# Tuning a minibinder against a Veillonellaceae phosphoesterase

The surface covered by this binder ran along an exposed strand of a Veillonellaceae phosphoesterase, taking in a neighboring helix and the loops around it. It offered backbone for hydrogen bonding, nonpolar patches and scattered charges. All the structures and binding effects that follow were predicted by computer, and none was measured.

The target sequence: MMPVYIGVVSDSHGNNSHWQKLTADCPQVKAWFHCGDYCRDAEELAYYTDAPVYTVKGNNDYFDTYKAPDEAIITVDDIRIYMTHGHGRTLKSMAATAQAKGVQLVLFGHTHRTCEERIGDVTLVNPGSIALPRDGRYGTYALCCLENRVIKEVRFFEIL

The 63-residue starting binder: MKKYKVKVRARDFGGESVIEIDAESYEIEPLRKGRVLLLLIPNEDDEGSRILVVAAKVEIERI

This is the structural model for those sequences.
Amino acid sequence: MMPVYIGVVSDSHGNNSHWQKLTADCPQVKAWFHCGDYCRDAEELAYYTDAPVYTVKGNNDYFDTYKAPDEAIITVDDIRIYMTHGHGRTLKSMAATAQAKGVQLVLFGHTHRTCEERIGDVTLVNPGSIALPRDGRYGTYALCCLENRVIKEVRFFEIL
Amino acid sequence: MKKYKVKVRARDFGGESVIEIDAESYEIEPLRKGRVLLLLIPNEDDEGSRILVVAAKVEIERI
Repeated sequence: MMPVYIGVVSDSHGNNSHWQKLTADCPQVKAWFHCGDYCRDAEELAYYTDAPVYTVKGNNDYFDTYKAPDEAIITVDDIRIYMTHGHGRTLKSMAATAQAKGVQLVLFGHTHRTCEERIGDVTLVNPGSIALPRDGRYGTYALCCLENRVIKEVRFFEIL
Repeated sequence: MKKYKVKVRARDFGGESVIEIDAESYEIEPLRKGRVLLLLIPNEDDEGSRILVVAAKVEIERI
């Protein structure tokens, strides 16, 4: 099987200025996952790529008329992916939900800090904030490489 | 009960790829530049989740 890349972004907070460069830098991405704050920014991202963009509600999506769910499970190349914004949640609680649902990968946001953690057989990834990082000068995103039904690699990048 | 097979298509280095999602029902709103806002609604089955996706190329097959 050829490797599959997914792109992960979060917490764009109405700043859509990075999407053109992001998608130009990541032409290999099969699907984008926007972990919330704001769902409408995921729609804007979709205009810069032919790849589908999945999204969930963040804690600041109260005024969004989208019918986005609070969480979603999407399967990409036999890897089940649980996406949630993660507000009000701990890593342990999200991993427990993932384990109960047979999920290997959790994508979340909210903290504006990158995270890659493994709890049991679950990998949890926070791409940080593309717009308002709390762990560096520049916004961030993640690429996850999926191959042979495993998460082969998680890489974090700054958007300059 | 599944009623629709939804194919969401994308391009990657190896050409076009497809993500398949089964749904009981859906809601769809056309957007500019040929995109659609697609809400996929599962059966009451615990295994499915609601999925919101914005996509350029979607096929919806009744099954």

The binder's fourth strand paired with target Val53 and Thr55, while its second and third strands reached the helix bearing target Tyr47. Each mutant was compared with the template, the best design up to that point. Substitutions always refer to the binder.

## Leu39Tyr + Ala56Pro

This mutant was expected to reduce affinity. On the third strand, tyrosine lay against target Lys67 as leucine had, and the loop proline pressed closer to target Asp50. However, binder Ser49 lost its hold on target Ala72 and Ile73, and binder Leu31 left target Tyr47. Either substitution could have been responsible.

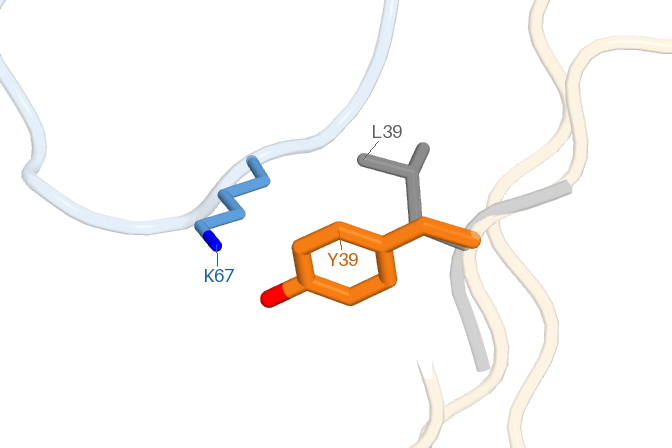
Leu39Tyr beside target Lys67, with the old side chain gray, the new one orange and target residues blue. These views use one predicted model apiece and draw its polar contacts as dashes; the discussion ignores those that don't recur across predictions.

## Arg35Thr

Here affinity was expected to fall sharply. From the third strand, arginine had hydrogen-bonded to the backbone of target Ala46 and Thr49, leaned on Tyr47 and formed a salt bridge with Asp50. Threonine kept only the Tyr47 contact, and the binder moved on the target. A short, neutral side chain presumably could not span this polar site.

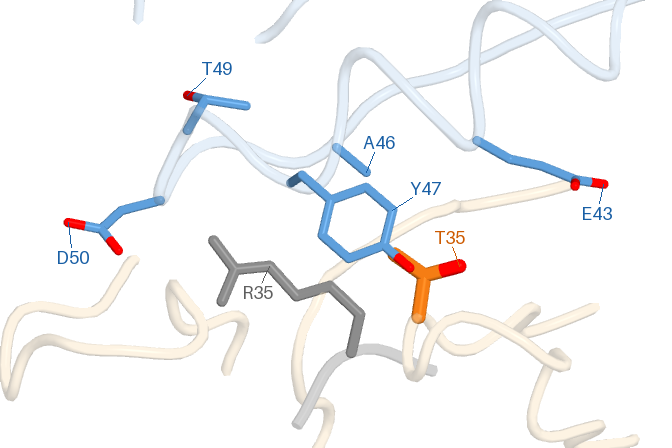
Arg35Thr with target Ala46, Tyr47, Thr49 and Asp50.

## Phe13His + Glu47Ile

Expected affinity stayed about level. In a binder loop, phenylalanine had rested on target Pro27 and Gln28; histidine instead met target Met2 and hydrogen-bonded to the Pro3 backbone. Isoleucine gave up glutamate's faint contact with target Arg80. The starting design remained the template.

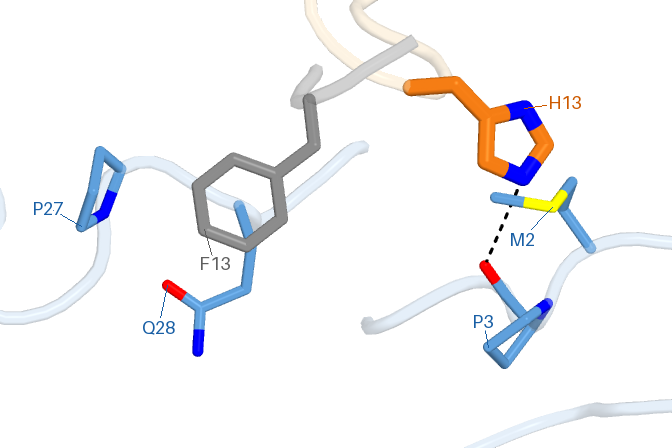
Phe13His with target Met2, Pro3, Pro27 and Gln28.

## Lys2Glu

Reversing this charge was expected to enhance affinity. Neither residue, near the binder's amino terminus, touched the target steadily, and binder Leu31 lost contact with target Tyr47. The contacts did not explain the gain, though overall charge may have mattered. This mutant became the template.

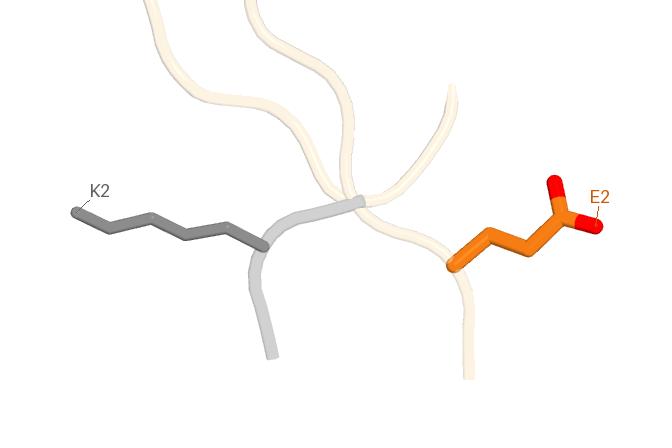
Lys2Glu, with the old binder laid onto the new pose and no target residue close enough to draw.

## Phe13Met

No appreciable change in affinity was expected from Phe13Met. In this template the phenylalanine no longer had a steady partner, and flexible methionine only brushed target Pro27. The side chain apparently contributed little, and the substitution was set aside.

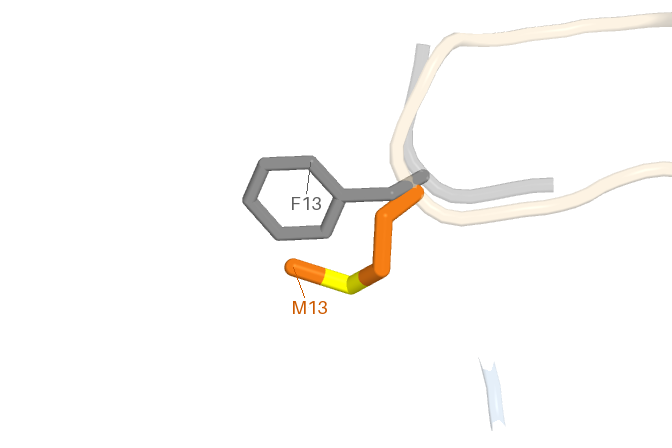
Phe13Met, with no target residue near enough to show.

## Val53Trp

Tryptophan was expected to reduce affinity severely. The binder's valine, on the pairing strand, had nestled against target Pro52 and Tyr54. The mutant could not be placed reliably on the target, suggesting that the large indole ring did not fit where the strands met.

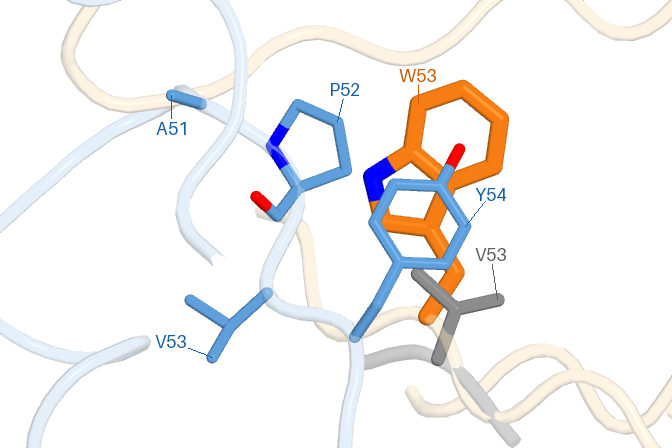
Val53Trp laid onto the earlier pose, with target Ala51, Pro52, Val53 and Tyr54.

## Val8Met + Phe13Met

Together, these substitutions were expected to enhance affinity. Met8, on the first strand, retained valine's contact with target Pro52, Met13 had no lasting partner, and binder Ile21 gained contact with target Tyr54. Since Phe13Met alone had been neutral, the gain probably required Met8, perhaps through a better fit around the proline. Both entered the template.

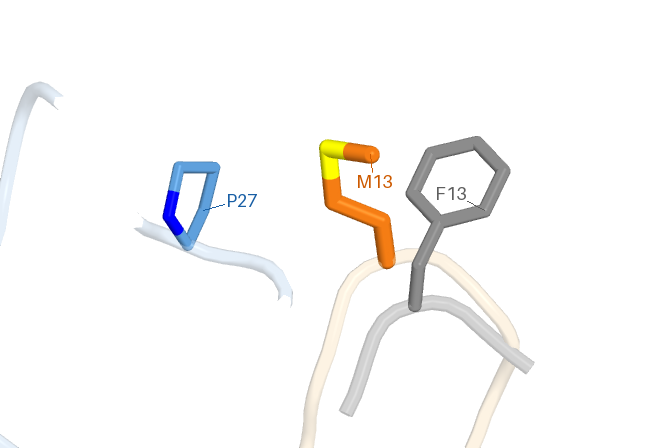
Phe13Met near target Pro27.

## Met8Gln + Ser17Asp

This pair left expected affinity essentially unchanged and was not kept. Glutamine, similar in length to methionine, stayed against target Pro52 and added a hydrogen bond to Tyr54, while binder Ile21 lost that tyrosine. The loop aspartate touched target Lys30 less than serine had, despite its complementary charge.

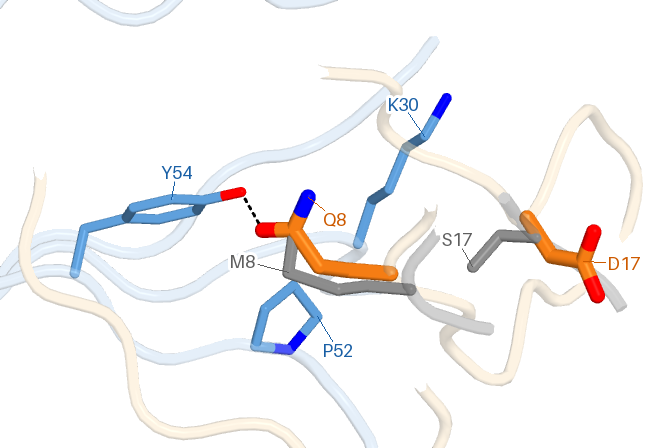
Met8Gln + Ser17Asp with target Lys30, Pro52 and Tyr54.

## Val6Ser

Affinity was expected to drop with this first-strand substitution. Neither side chain engaged the target, and no contact was lost. Valine favors strands and hydrophobic cores, so serine may have weakened the binder's own fold.

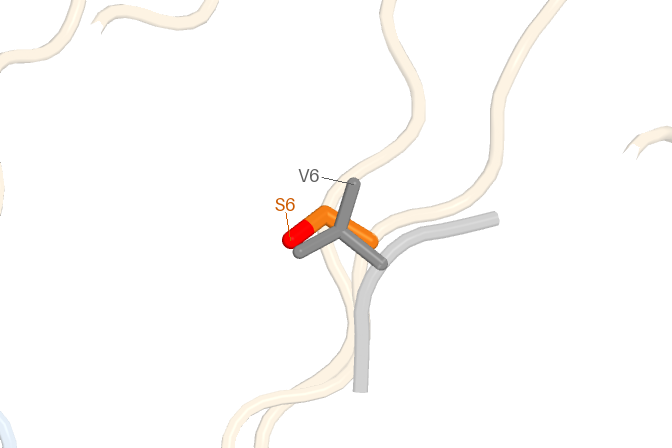
Val6Ser, with no target residue within drawing range.

## Ser17Asp + Ala23Val

Enhanced affinity was expected for this combination. Asp17 again only grazed target Lys30, and position 23, on the second strand, stayed clear of the target. Nearby, though, binder Ala10 met Lys30, the backbone of binder Glu16 hydrogen-bonded to that lysine, and binder Arg11 bonded to the target Val29 backbone. The loop may have settled more favorably, but neither substitution could be credited alone. Both were carried forward.

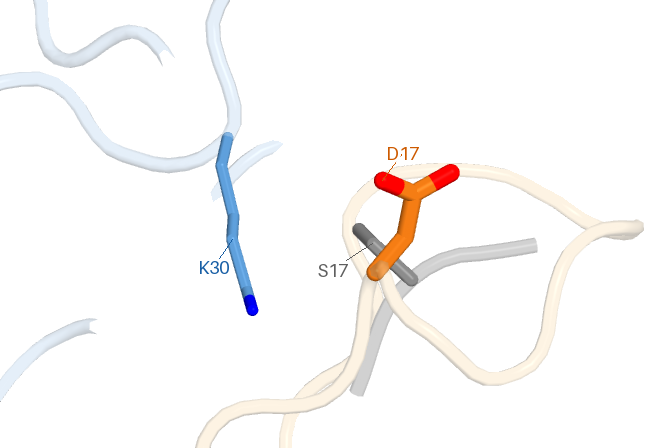
Ser17Asp beside target Lys30.

## Gly48Ser

Gly48Ser was expected to be roughly neutral for affinity. Like glycine, the small serine merely skimmed target Glu71 from its loop. Binder Arg11 lost its bond to target Val29, which therefore seemed dispensable. The template stood.

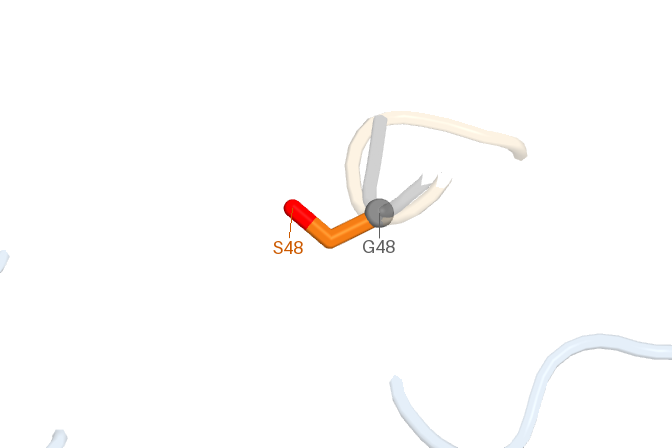
Gly48Ser, with no target residue close enough to appear.

## Glu47Pro + Val54Ile

Expected affinity hardly moved, and neither substitution was adopted. Binder position 47 remained without a steady partner. Ile54 preserved the backbone pairing with target Val53 and the contacts with Glu43 and Ala46, adding Ala42. The helix face seemed to accommodate an extra methyl group without rewarding it.

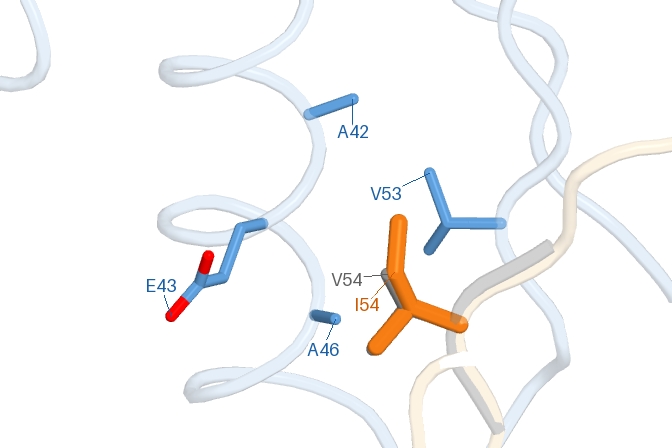
Val54Ile with target Ala42, Glu43, Ala46 and Val53.

## Ile19Val + Ala56Gly

Trimming these side chains was expected to reduce affinity. On the second strand, valine kept target Lys30 but exchanged Val76 for Pro52. Glycine lost alanine's contact with target Asp50, and binder Lys57 also drew away from it. The hydrogen bonds from binder Arg11 and Glu16 disappeared. Looser packing or a more flexible loop could have been the cause.

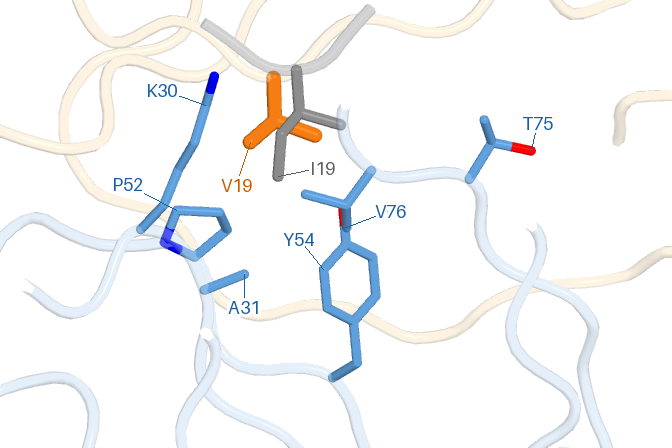
Ile19Val with target Lys30, Pro52, Tyr54 and Val76.

## Val18Asp + Val53Arg

A large reduction in affinity was expected for this mutant, which yielded no dependable bound structure. Binder Val18 had scarcely reached target Lys30, whereas binder Val53 had sat against target Pro52, Val53 and Tyr54. Arginine, like tryptophan, was plausibly too large there, although aspartate might also have disturbed the second strand.

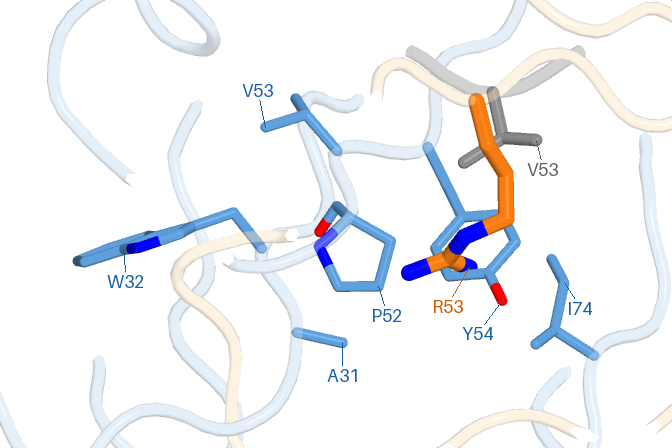
Val53Arg laid onto the earlier pose, with target Pro52, Val53, Tyr54 and Ile74.

## Asp17Ser + Pro42Glu

Affinity was expected to remain much the same. The restored serine leaned on target Lys30 again, and the loop glutamate just reached target Ile73. The contacts that binder Ala10, Arg11 and Glu16 had gained with Ser17Asp + Ala23Val vanished, casting doubt on their role in that improvement. The template was retained.

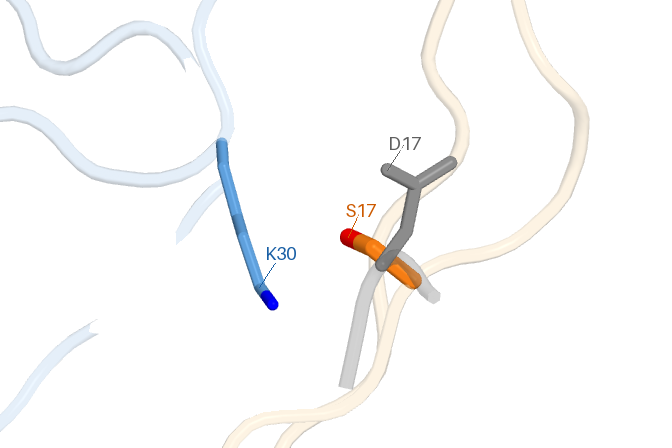
Asp17Ser next to target Lys30.

## Asp17Gln + Arg35Asn

These substitutions were expected to reduce affinity greatly. Gln17 lay against target Lys30, and the same loop contacts disappeared. Asn35 kept the hydrogen bond to target Ala46 and the Tyr47 contact, but lost Thr49 and the Asp50 salt bridge. Given the threonine result, losing arginine was the likelier cause.

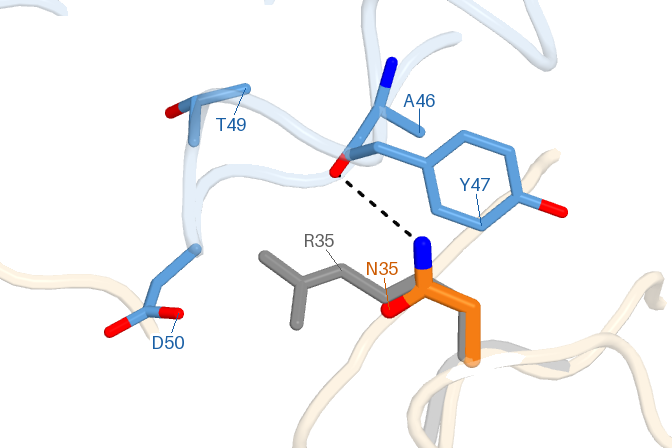
Arg35Asn with target Ala46, Tyr47, Thr49 and Asp50.

## What the target favored

The best design carried Lys2Glu + Val8Met + Phe13Met + Ser17Asp + Ala23Val. It had a confidently modelled interface and was expected to bind far more strongly than the starting binder.

Its sequence: MEKYKVKMRARDMGGEDVIEIDVESYEIEPLRKGRVLLLLIPNEDDEGSRILVVAAKVEIERI

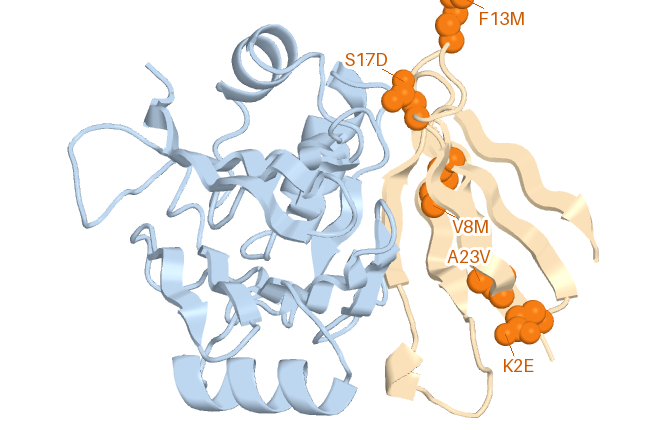
The final complex, with the target pale blue, the binder pale orange and side chains differing from the start as orange spheres.

The predictions favored a compact, nonpolar binder strand, Ile51 through Val54, paired with target Val53 and Thr55. They favored valine at binder position 53 against target Pro52 and Tyr54, and accepted valine or isoleucine at 54 against the helix. Binder position 35 called for arginine, long and positive enough to join the helix-end backbone and target Asp50. Methionine at 8 suited target Pro52, with glutamine apparently tolerated. Salt bridges from binder Glu27 to target Lys67 and binder Arg32 to target Glu44 flanked this core, though they went untested.

Binder loop positions 13, 47 and 48 appeared permissive, and Glu2 was favored without touching the target. The predictions argued against bulk at binder position 53, short neutral residues at 35, serine at 6, and shrinking 19 and 56 together.